# Fitting a nanobody to a DUF6916 protein

The surface this nanobody covers is made of strands, loops and a little helix, with charged side chains lying among hydrophobic ones. It belongs to a DUF6916 domain-containing protein from Skermanella.

Target sequence: MTVFGSLTVETFRSEVGNVFWADCVPKPVKLKLIRLTEGMPTLREFRIPFTLIFVTPKDTLLLEGAYDFKSESGREFRQIHMSPIQSPGPMQEYQVIHN

Starting nanobody: EVQLVESGGGLVQPGGSLRLSCAASGRTSSIFRMAWYRQAPGKGRELVAGILRDGITDYADSVKGRFTISRDNAKNTLYLQMNSLRPEDTAVYYCAADEYKLEGGEPVLLSIDEYWGQGTLVTVSS

Backbone model:
């Protein structure tokens, strides 16, 4: 079942720890969502900014860009802007910022 | 390293219930997420339910309302209560776990590959 959800903090709270697949050439790339950080509510209290941290192995590098994701939960997300960031740990990290 | 052993599978009639268990052993203090997956004959492995160390859960739509995931962090045991079973729930059920460590208070995943049990067969048939 395909579920097209809004890009909201509520949607991603249940996705932490899940495997995601980025639709890439020549084949989808496996990522894992390891962290969700919620920001301070804005003047419009119904919108909470948040940051997602995804990881791949260090030998996989996705360039900055917009990606279509499928979560192992069955949810699909389209045109999510994601940027690689430097990390001292064993995995390559990527940041998605939603304000 | 982490070892996972599932139990509780078996044959059950439609509408019946089963409870699966998964005992984790080894370096269990660093387990962040545990989950149940299943693989029906001829199909790919799919997520059934996941649970984080802090108790946040997620469920596949096909099992929501019928299955309940839980974990006992003190015993390092994961459970899946399966009610109202249907023939399409027939599959080998696998327990999986992620391992992380804390660096500066932040979780750091050590590998993208999960630890897996050997699976327990659930058959729902009249």
């Amino acid at each position: 079942m395909t579920v097209f959800g809004s890009l909201t903090v509520e949607t991603f709270r249940s996705e932490v720890g899940n495997v995601f697949w980025a639709d890439c050439v020549p084949k989808p790339v496996k990522l894992k969502l390891i962290r969700l950080t919620e920001g301070m509510p804005t003047l419009r209290e119904f919108r909470i900014p948040f940051t997602l941290i995804f990881v791949t192995p260090k030998d996989t590098l996705l360039l900055e860009g917009a990606y279509d994701f499928k979560s192992e939960s069955g949810r699909e997300f389209r045109q999510i802007h994601m940027s690689p960031i430097q990390s001292p740990g064993p995995m390559q990290e990527y940041q998605v910022i939603h304000n | 390293e982490v070892q996972l052993v599932e139990s509780g599978g078996g044959l059950v009639q439609p509408g019946g219930s089963l409870r699966l268990s998964c005992a984790a052993s080894g370096r269990t203090s660093s387990i962040f997420r545990m989950a149940w997956y299943r693989q029906a004959p001829g199909k790919g492995r799919e997520l059934v339910a996941g649970i984080l160390r802090d108790g946040i859960t997620d469920y596949a739509d096909s099992v929501k309302g019928r299955f309940t995931i839980s974990r006992d962090n003190a015993k390092n045991t994961l459970y899946l209560q399966m009610n109202s079973l249907r023939p399409e729930d027939t599959a080998v059920y696998y327990c999986a776990a992620d391992e992380y460590k804390l660096e500066g208070g932040e979780p750091v995943l050590l590998s993208i590959d999960e630890y897996w049990g050997q699976g327990t067969l659930v058959t729902v048939s009249s």

Every structure and change in binding here is a computed prediction, unconfirmed by measurement. Each mutant is built on and compared with the best design so far, the working design. Edits are always to the binder, within its recognition loops, CDR1, CDR2 and CDR3.

## 1. D58->N

Problem: What's the predicted effect of D58->N on binding?

Solution: Positive. In CDR2, D58 forms a salt bridge with target R75 but also sits near the negative charge of target E15. Asparagine instead hydrogen-bonds to the target's N18 and S14 backbone. Unlike aspartate, it is neutral and its side chain can donate hydrogen bonds, which may outweigh the lost bridge. The edit is kept.

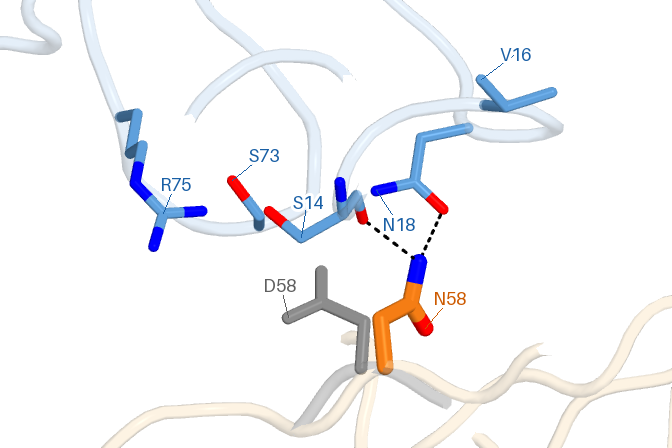
D58->N, with the old side chain gray, the new one orange, and target S14, V16, N18 and R75 blue. Here and below, any dashes link polar atoms that lie close in one sampled model; a bond that most other predictions lack is treated as absent in the text.

## 2. L109->Y and S111->G

Problem: Does L109->Y with S111->G weaken or strengthen the modelled association?

Solution: It weakens it. In CDR3, L109 rests against target K32, and S111 grazes target M91. The mutant binds in a different modelled orientation, with Y109 against target R13, V16, L36 and E38, and G111 making a backbone hydrogen bond to target I34. New contacts need not mean a better fit, and neither edit is kept.

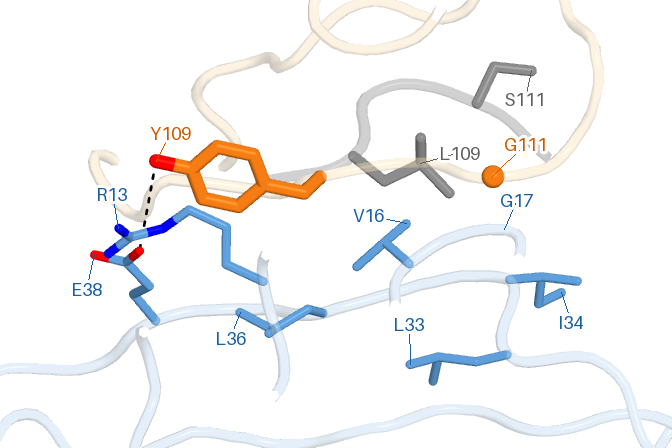
L109->Y and S111->G near target R13, I34, L36 and E38, with the old binder overlaid on the new pose.

## 3. R33->K

Problem: Is predicted binding increased, decreased or unchanged by R33->K?

Solution: Essentially unchanged. Lysine reproduces this CDR1 arginine's salt bridge to target E72 and its hydrogen bonds to the target's N18 and G17 backbone, although binder N58 loses its bond to target S14. Either long, positive side chain seems to serve. The working design retains R33.

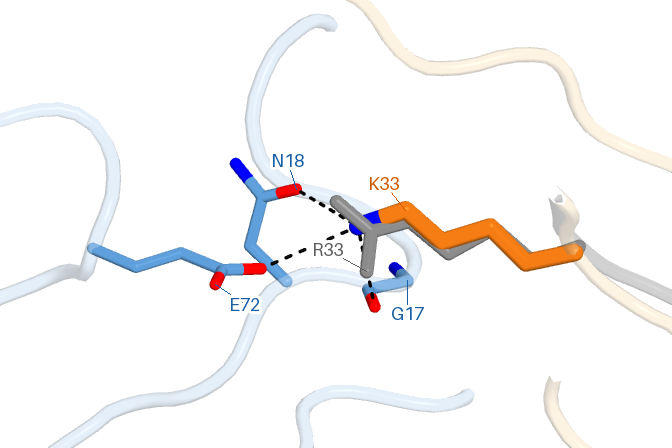
R33->K beside target G17, N18 and E72.

## 4. R33->F and L109->Q

Problem: Would R33->F with L109->Q bind any differently from the working design?

Solution: Yes, far more weakly by prediction, and no reliable complex emerges. Phenylalanine cannot replace R33's salt bridge or side-chain hydrogen bonds, while glutamine puts a polar group where leucine lies against target K32. Either could be responsible, and both are dropped.

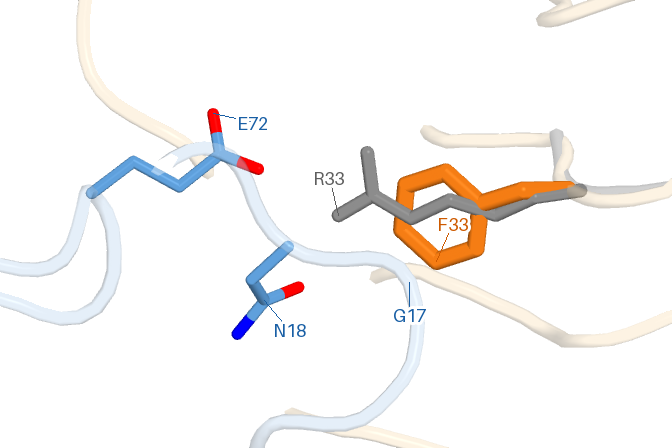
R33->F overlaid on the earlier pose, with target G17, N18 and E72.

## 5. E106->Q and V108->T

Problem: Do E106->Q and V108->T make the binder stickier?

Solution: Yes, it is predicted to be stickier. Position 106 trades a salt bridge with target R35 for packing against it, while threonine, similar in shape to valine, keeps the contact with target P90. Elsewhere in CDR3, K101 now meets target P90, and E103 meets target P88 and G89. The loop may settle better as a whole, though neither edit can be credited alone. Both carry forward.

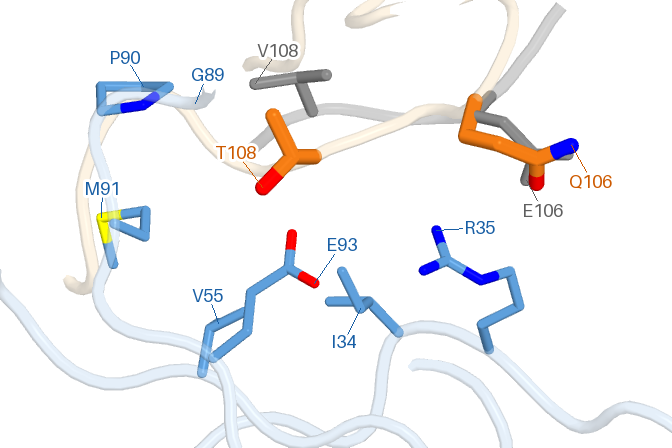
E106->Q and V108->T near target R35, G89 and P90.

## 6. S111->T and I112->L

Problem: What is the expected effect of S111->T with I112->L on binding?

Solution: Negative. Position 111 only brushes target M91 either way. I112, however, nestles among target K30, L31, K32, P57 and M91. Leucine loses the L31 and K32 contacts and the backbone hydrogen bond to K30. Isoleucine branches closer to the backbone, a shape that may fit better here. The pair is discarded.

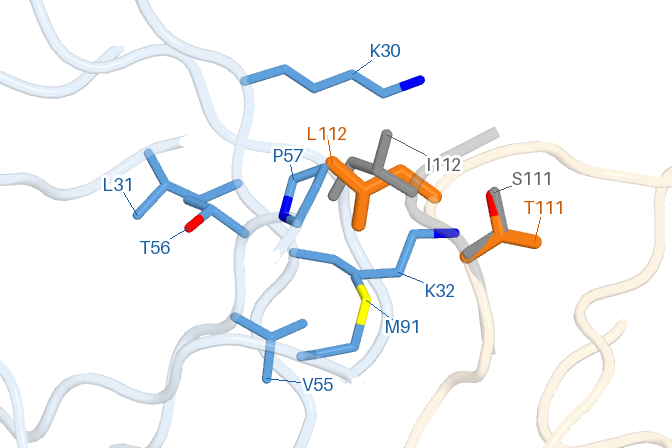
S111->T and I112->L among target K30, L31, K32, P57 and M91.

## 7. L109->D and S111->T

Problem: Does L109->D with S111->T weaken or strengthen the predicted association?

Solution: It weakens it greatly, and the binder cannot be placed with confidence. In the working design, L109 lies against target K32, I34 and V55. Burying a charge beside the hydrophobic I34 and V55 is probably costly, though S111->T may contribute. Neither stays.

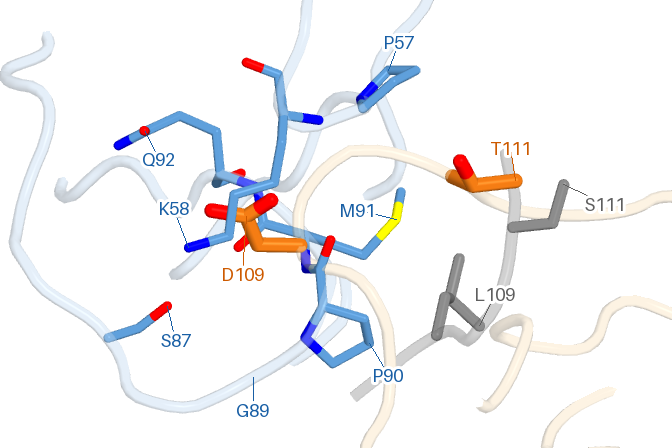
L109->D and S111->T overlaid on the earlier pose, with target P57, P90 and M91.

## 8. D98->Q

Problem: Does D98->Q leave computed binding increased, decreased or unchanged?

Solution: Sharply decreased, with no dependable structure to inspect. D98, in CDR3, forms a salt bridge with target K32. Glutamine is longer and uncharged, so losing that pairing is a likely cause. D98 remains.

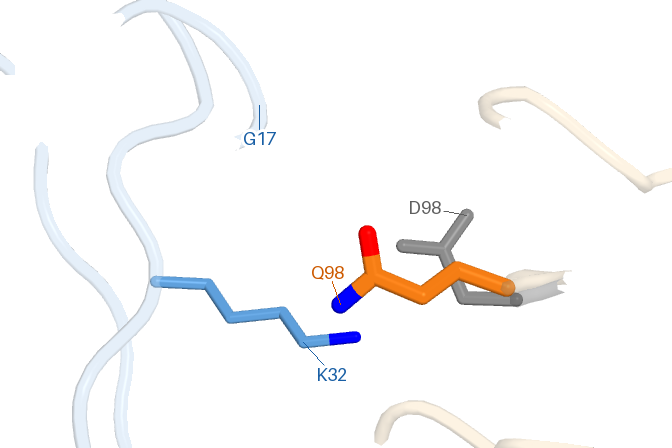
D98->Q overlaid on the earlier pose, with target G17 and K32.

## 9. E99->L and E114->D

Problem: Would E99->L with E114->D change how the binder holds the target?

Solution: Yes, it is predicted to hold more strongly. Position 99 has no consistent target contact before or after. The shorter acid at 114 keeps its salt bridge to target K32 but loses the one to K30, and binder I112 loses its backbone hydrogen bond to that same K30. These contacts do not explain the gain. Both edits join the working design.

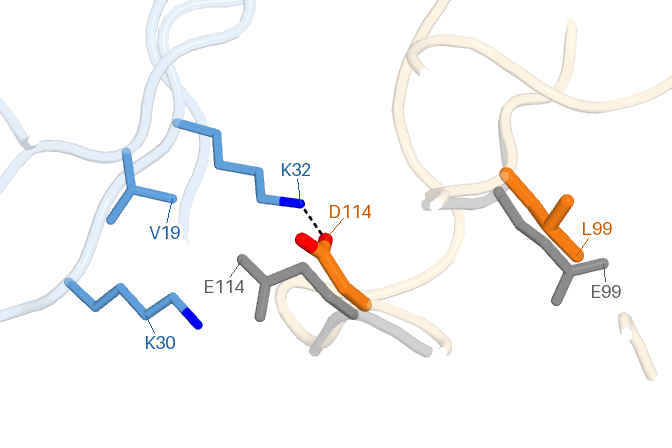
E99->L and E114->D with target V19, K30 and K32.

## 10. D98->W and L110->A

Problem: Do D98->W and L110->A make the binder stickier?

Solution: No, it is predicted to be far less sticky, with no trustworthy placement. Bulky tryptophan removes the charge that pairs with target K32, and alanine trims a leucine that only skims target P90 and M91. Mutant 8 suggests that losing D98 could be enough. Both edits are dropped.

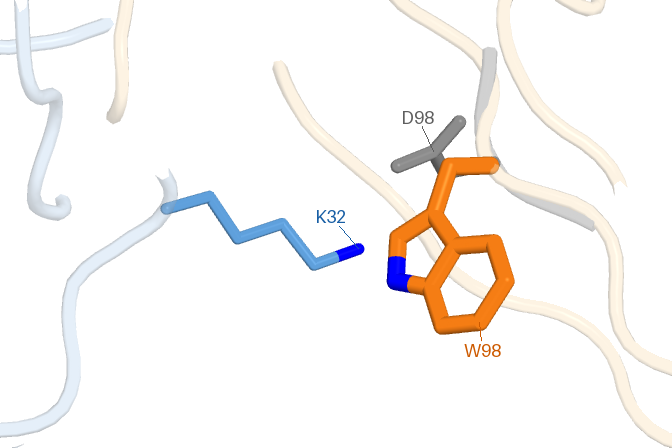
D98->W overlaid on the earlier pose, with target K32.

## 11. L110->Y and I112->D

Problem: What's the predicted effect of L110->Y with I112->D on binding?

Solution: Strongly negative, and the complex is uncertain. Aspartate might seem suited to target K30 and K32, but I112 also touches target L31, P57 and M91, so this spot probably favors a hydrophobic group. The larger ring at 110 may also interfere. Neither is kept.

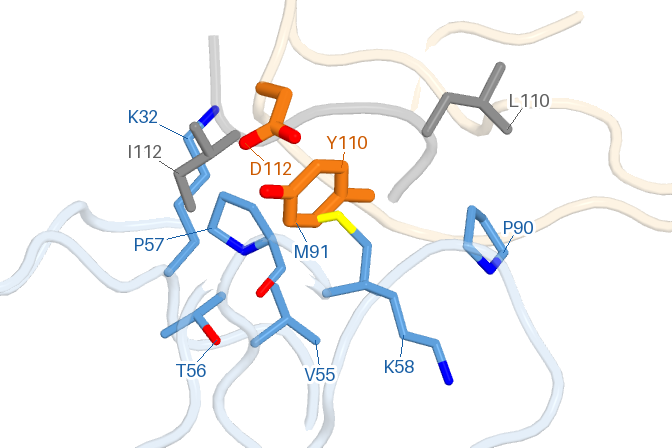
L110->Y and I112->D overlaid on the earlier pose, with target K32, P57, P90 and M91.

## 12. Q106->D

Problem: Does Q106->D weaken or strengthen the modelled association?

Solution: It weakens it severely, leaving no clear binding geometry. Q106 lies along target R35, where an acid looks attractive. Yet the longer glutamate was already given up in a mutant that improved, and aspartate may be too short to reproduce the packing. Q106 stays.

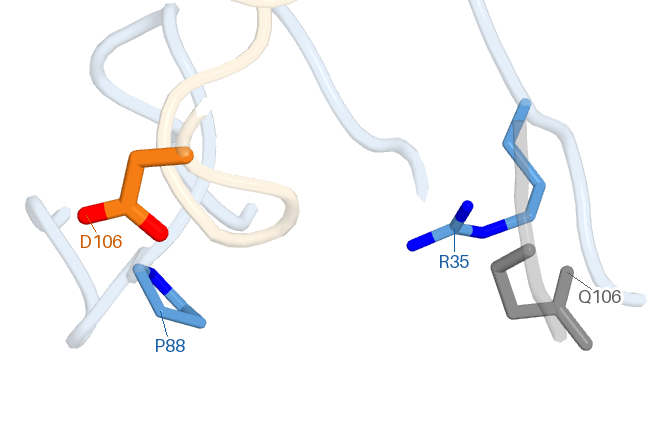
Q106->D overlaid on the earlier pose, with target R35 and P88.

## 13. L109->Y

Problem: Is expected binding increased, decreased or unchanged by L109->Y alone?

Solution: Greatly decreased, without a reliable complex. Tyrosine may be too large for leucine's place against target K32, I34 and V55, which would also fit the changed orientation in mutant 2. L109 is retained.

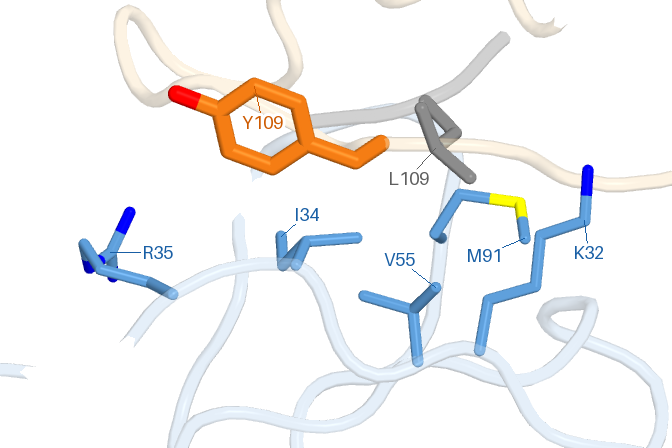
L109->Y overlaid on the earlier pose, with target K32, I34 and V55.

## 14. F32->A

Problem: Would F32->A bind any differently from the working design?

Solution: Yes, far more weakly in the prediction. F32, in CDR1, sets its ring against target I34, whereas alanine makes no lasting contact. Other contacts shift too, with binder L109 losing target V55 and binder I112 gaining it. The ring may both cover a hydrophobic patch and steady the interface, and it stays.

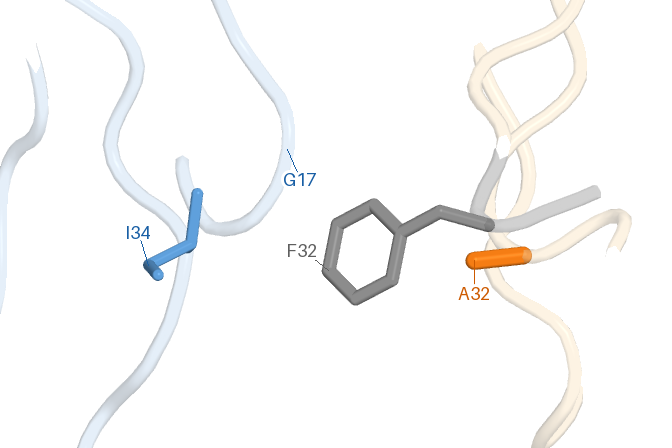
F32->A beside target G17 and I34.

## 15. F32->K and L110->V

Problem: Do F32->K and L110->V make the binder stickier?

Solution: No, it is computed to be much less sticky, and its position is unresolved. Lysine puts a flexible, charged chain where the ring covers target I34. Mutant 14 points to the lost ring as a cause, although valine at 110 is not tested separately. Both edits are set aside.

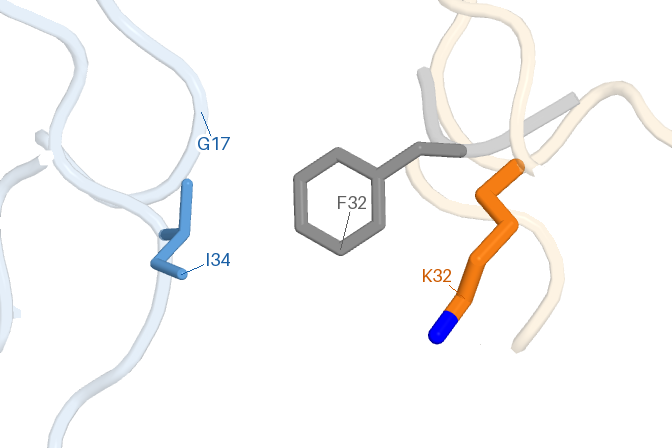
F32->K beside target G17 and I34.

## 16. N58->D and S111->E

Problem: What's the expected effect of N58->D with S111->E on binding?

Solution: Strongly negative, with no convincing arrangement of the two proteins. N58->D reverses mutant 1, removing the amide that bonds to target S14 and N18, while S111->E adds a charge near target M91. The starting design has a defined pose with D58, so the reversal may not be the whole story. Neither carries forward.

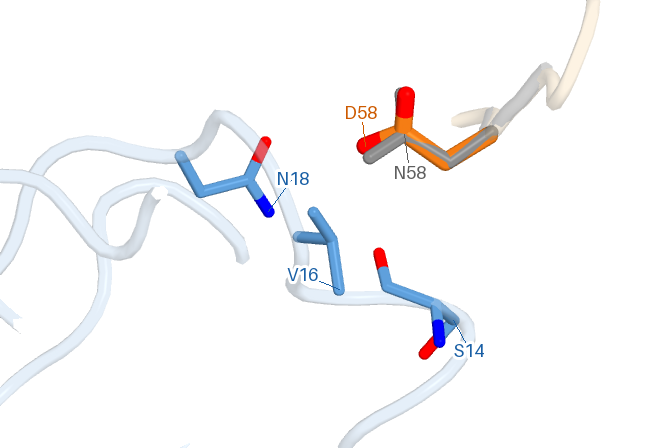
N58->D overlaid on the earlier pose, with target S14, V16 and N18.

## 17. P107->Y and I112->L

Problem: Does P107->Y with I112->L weaken or strengthen the predicted association?

Solution: It weakens it greatly. Position 107 keeps its backbone hydrogen bond to target R35, but leucine at 112 again loses target L31. Removing proline may also loosen CDR3, and the two effects cannot be separated. Both edits are dropped.

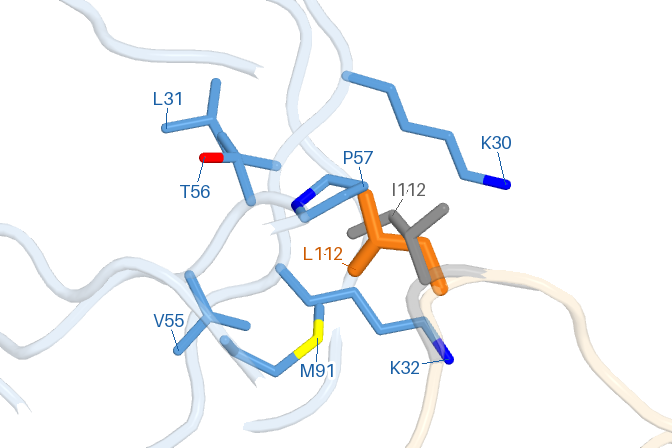
I112->L among target K30, L31, K32, P57 and M91.

## What this target wants

The best design is mutant 9, carrying D58->N, E99->L, E106->Q, V108->T and E114->D. Its interface is confidently modelled, and its predicted binding is far better than that of the start.

Final sequence: EVQLVESGGGLVQPGGSLRLSCAASGRTSSIFRMAWYRQAPGKGRELVAGILRDGITNYADSVKGRFTISRDNAKNTLYLQMNSLRPEDTAVYYCAADLYKLEGGQPTLLSIDDYWGQGTLVTVSS

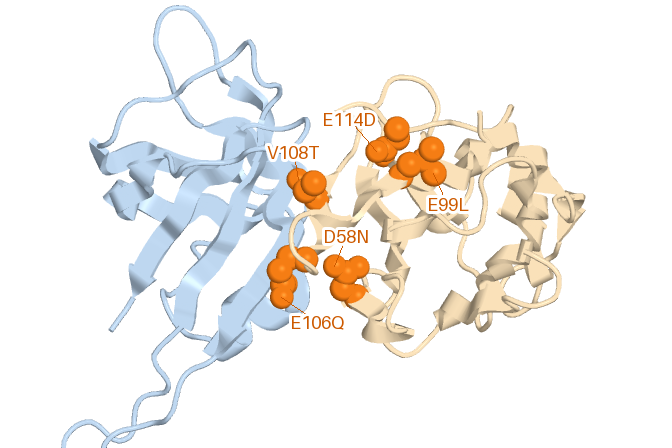
The whole final complex, with the target pale blue, the binder pale orange, and side chains that differ from the start as orange spheres.

The predictions favor closely fitted hydrophobic side chains on the binder: phenylalanine at 32 against target I34, leucine at 109 against target I34 and V55, and isoleucine at 112 among target L31, P57 and M91. Around these, they favor aspartate at 98 and an acid at 114 facing target K32, and arginine or lysine at 33 facing target E72. Neutral amides suit position 58 and, apparently, 106.

They disfavor removing the ring at 32 or the charge at 98, and mutants that reshape 109 or 112 consistently fall behind. Extra acids also look best avoided: every mutant that puts one at a neutral position is predicted to bind far more weakly, even with a target lysine or arginine close by.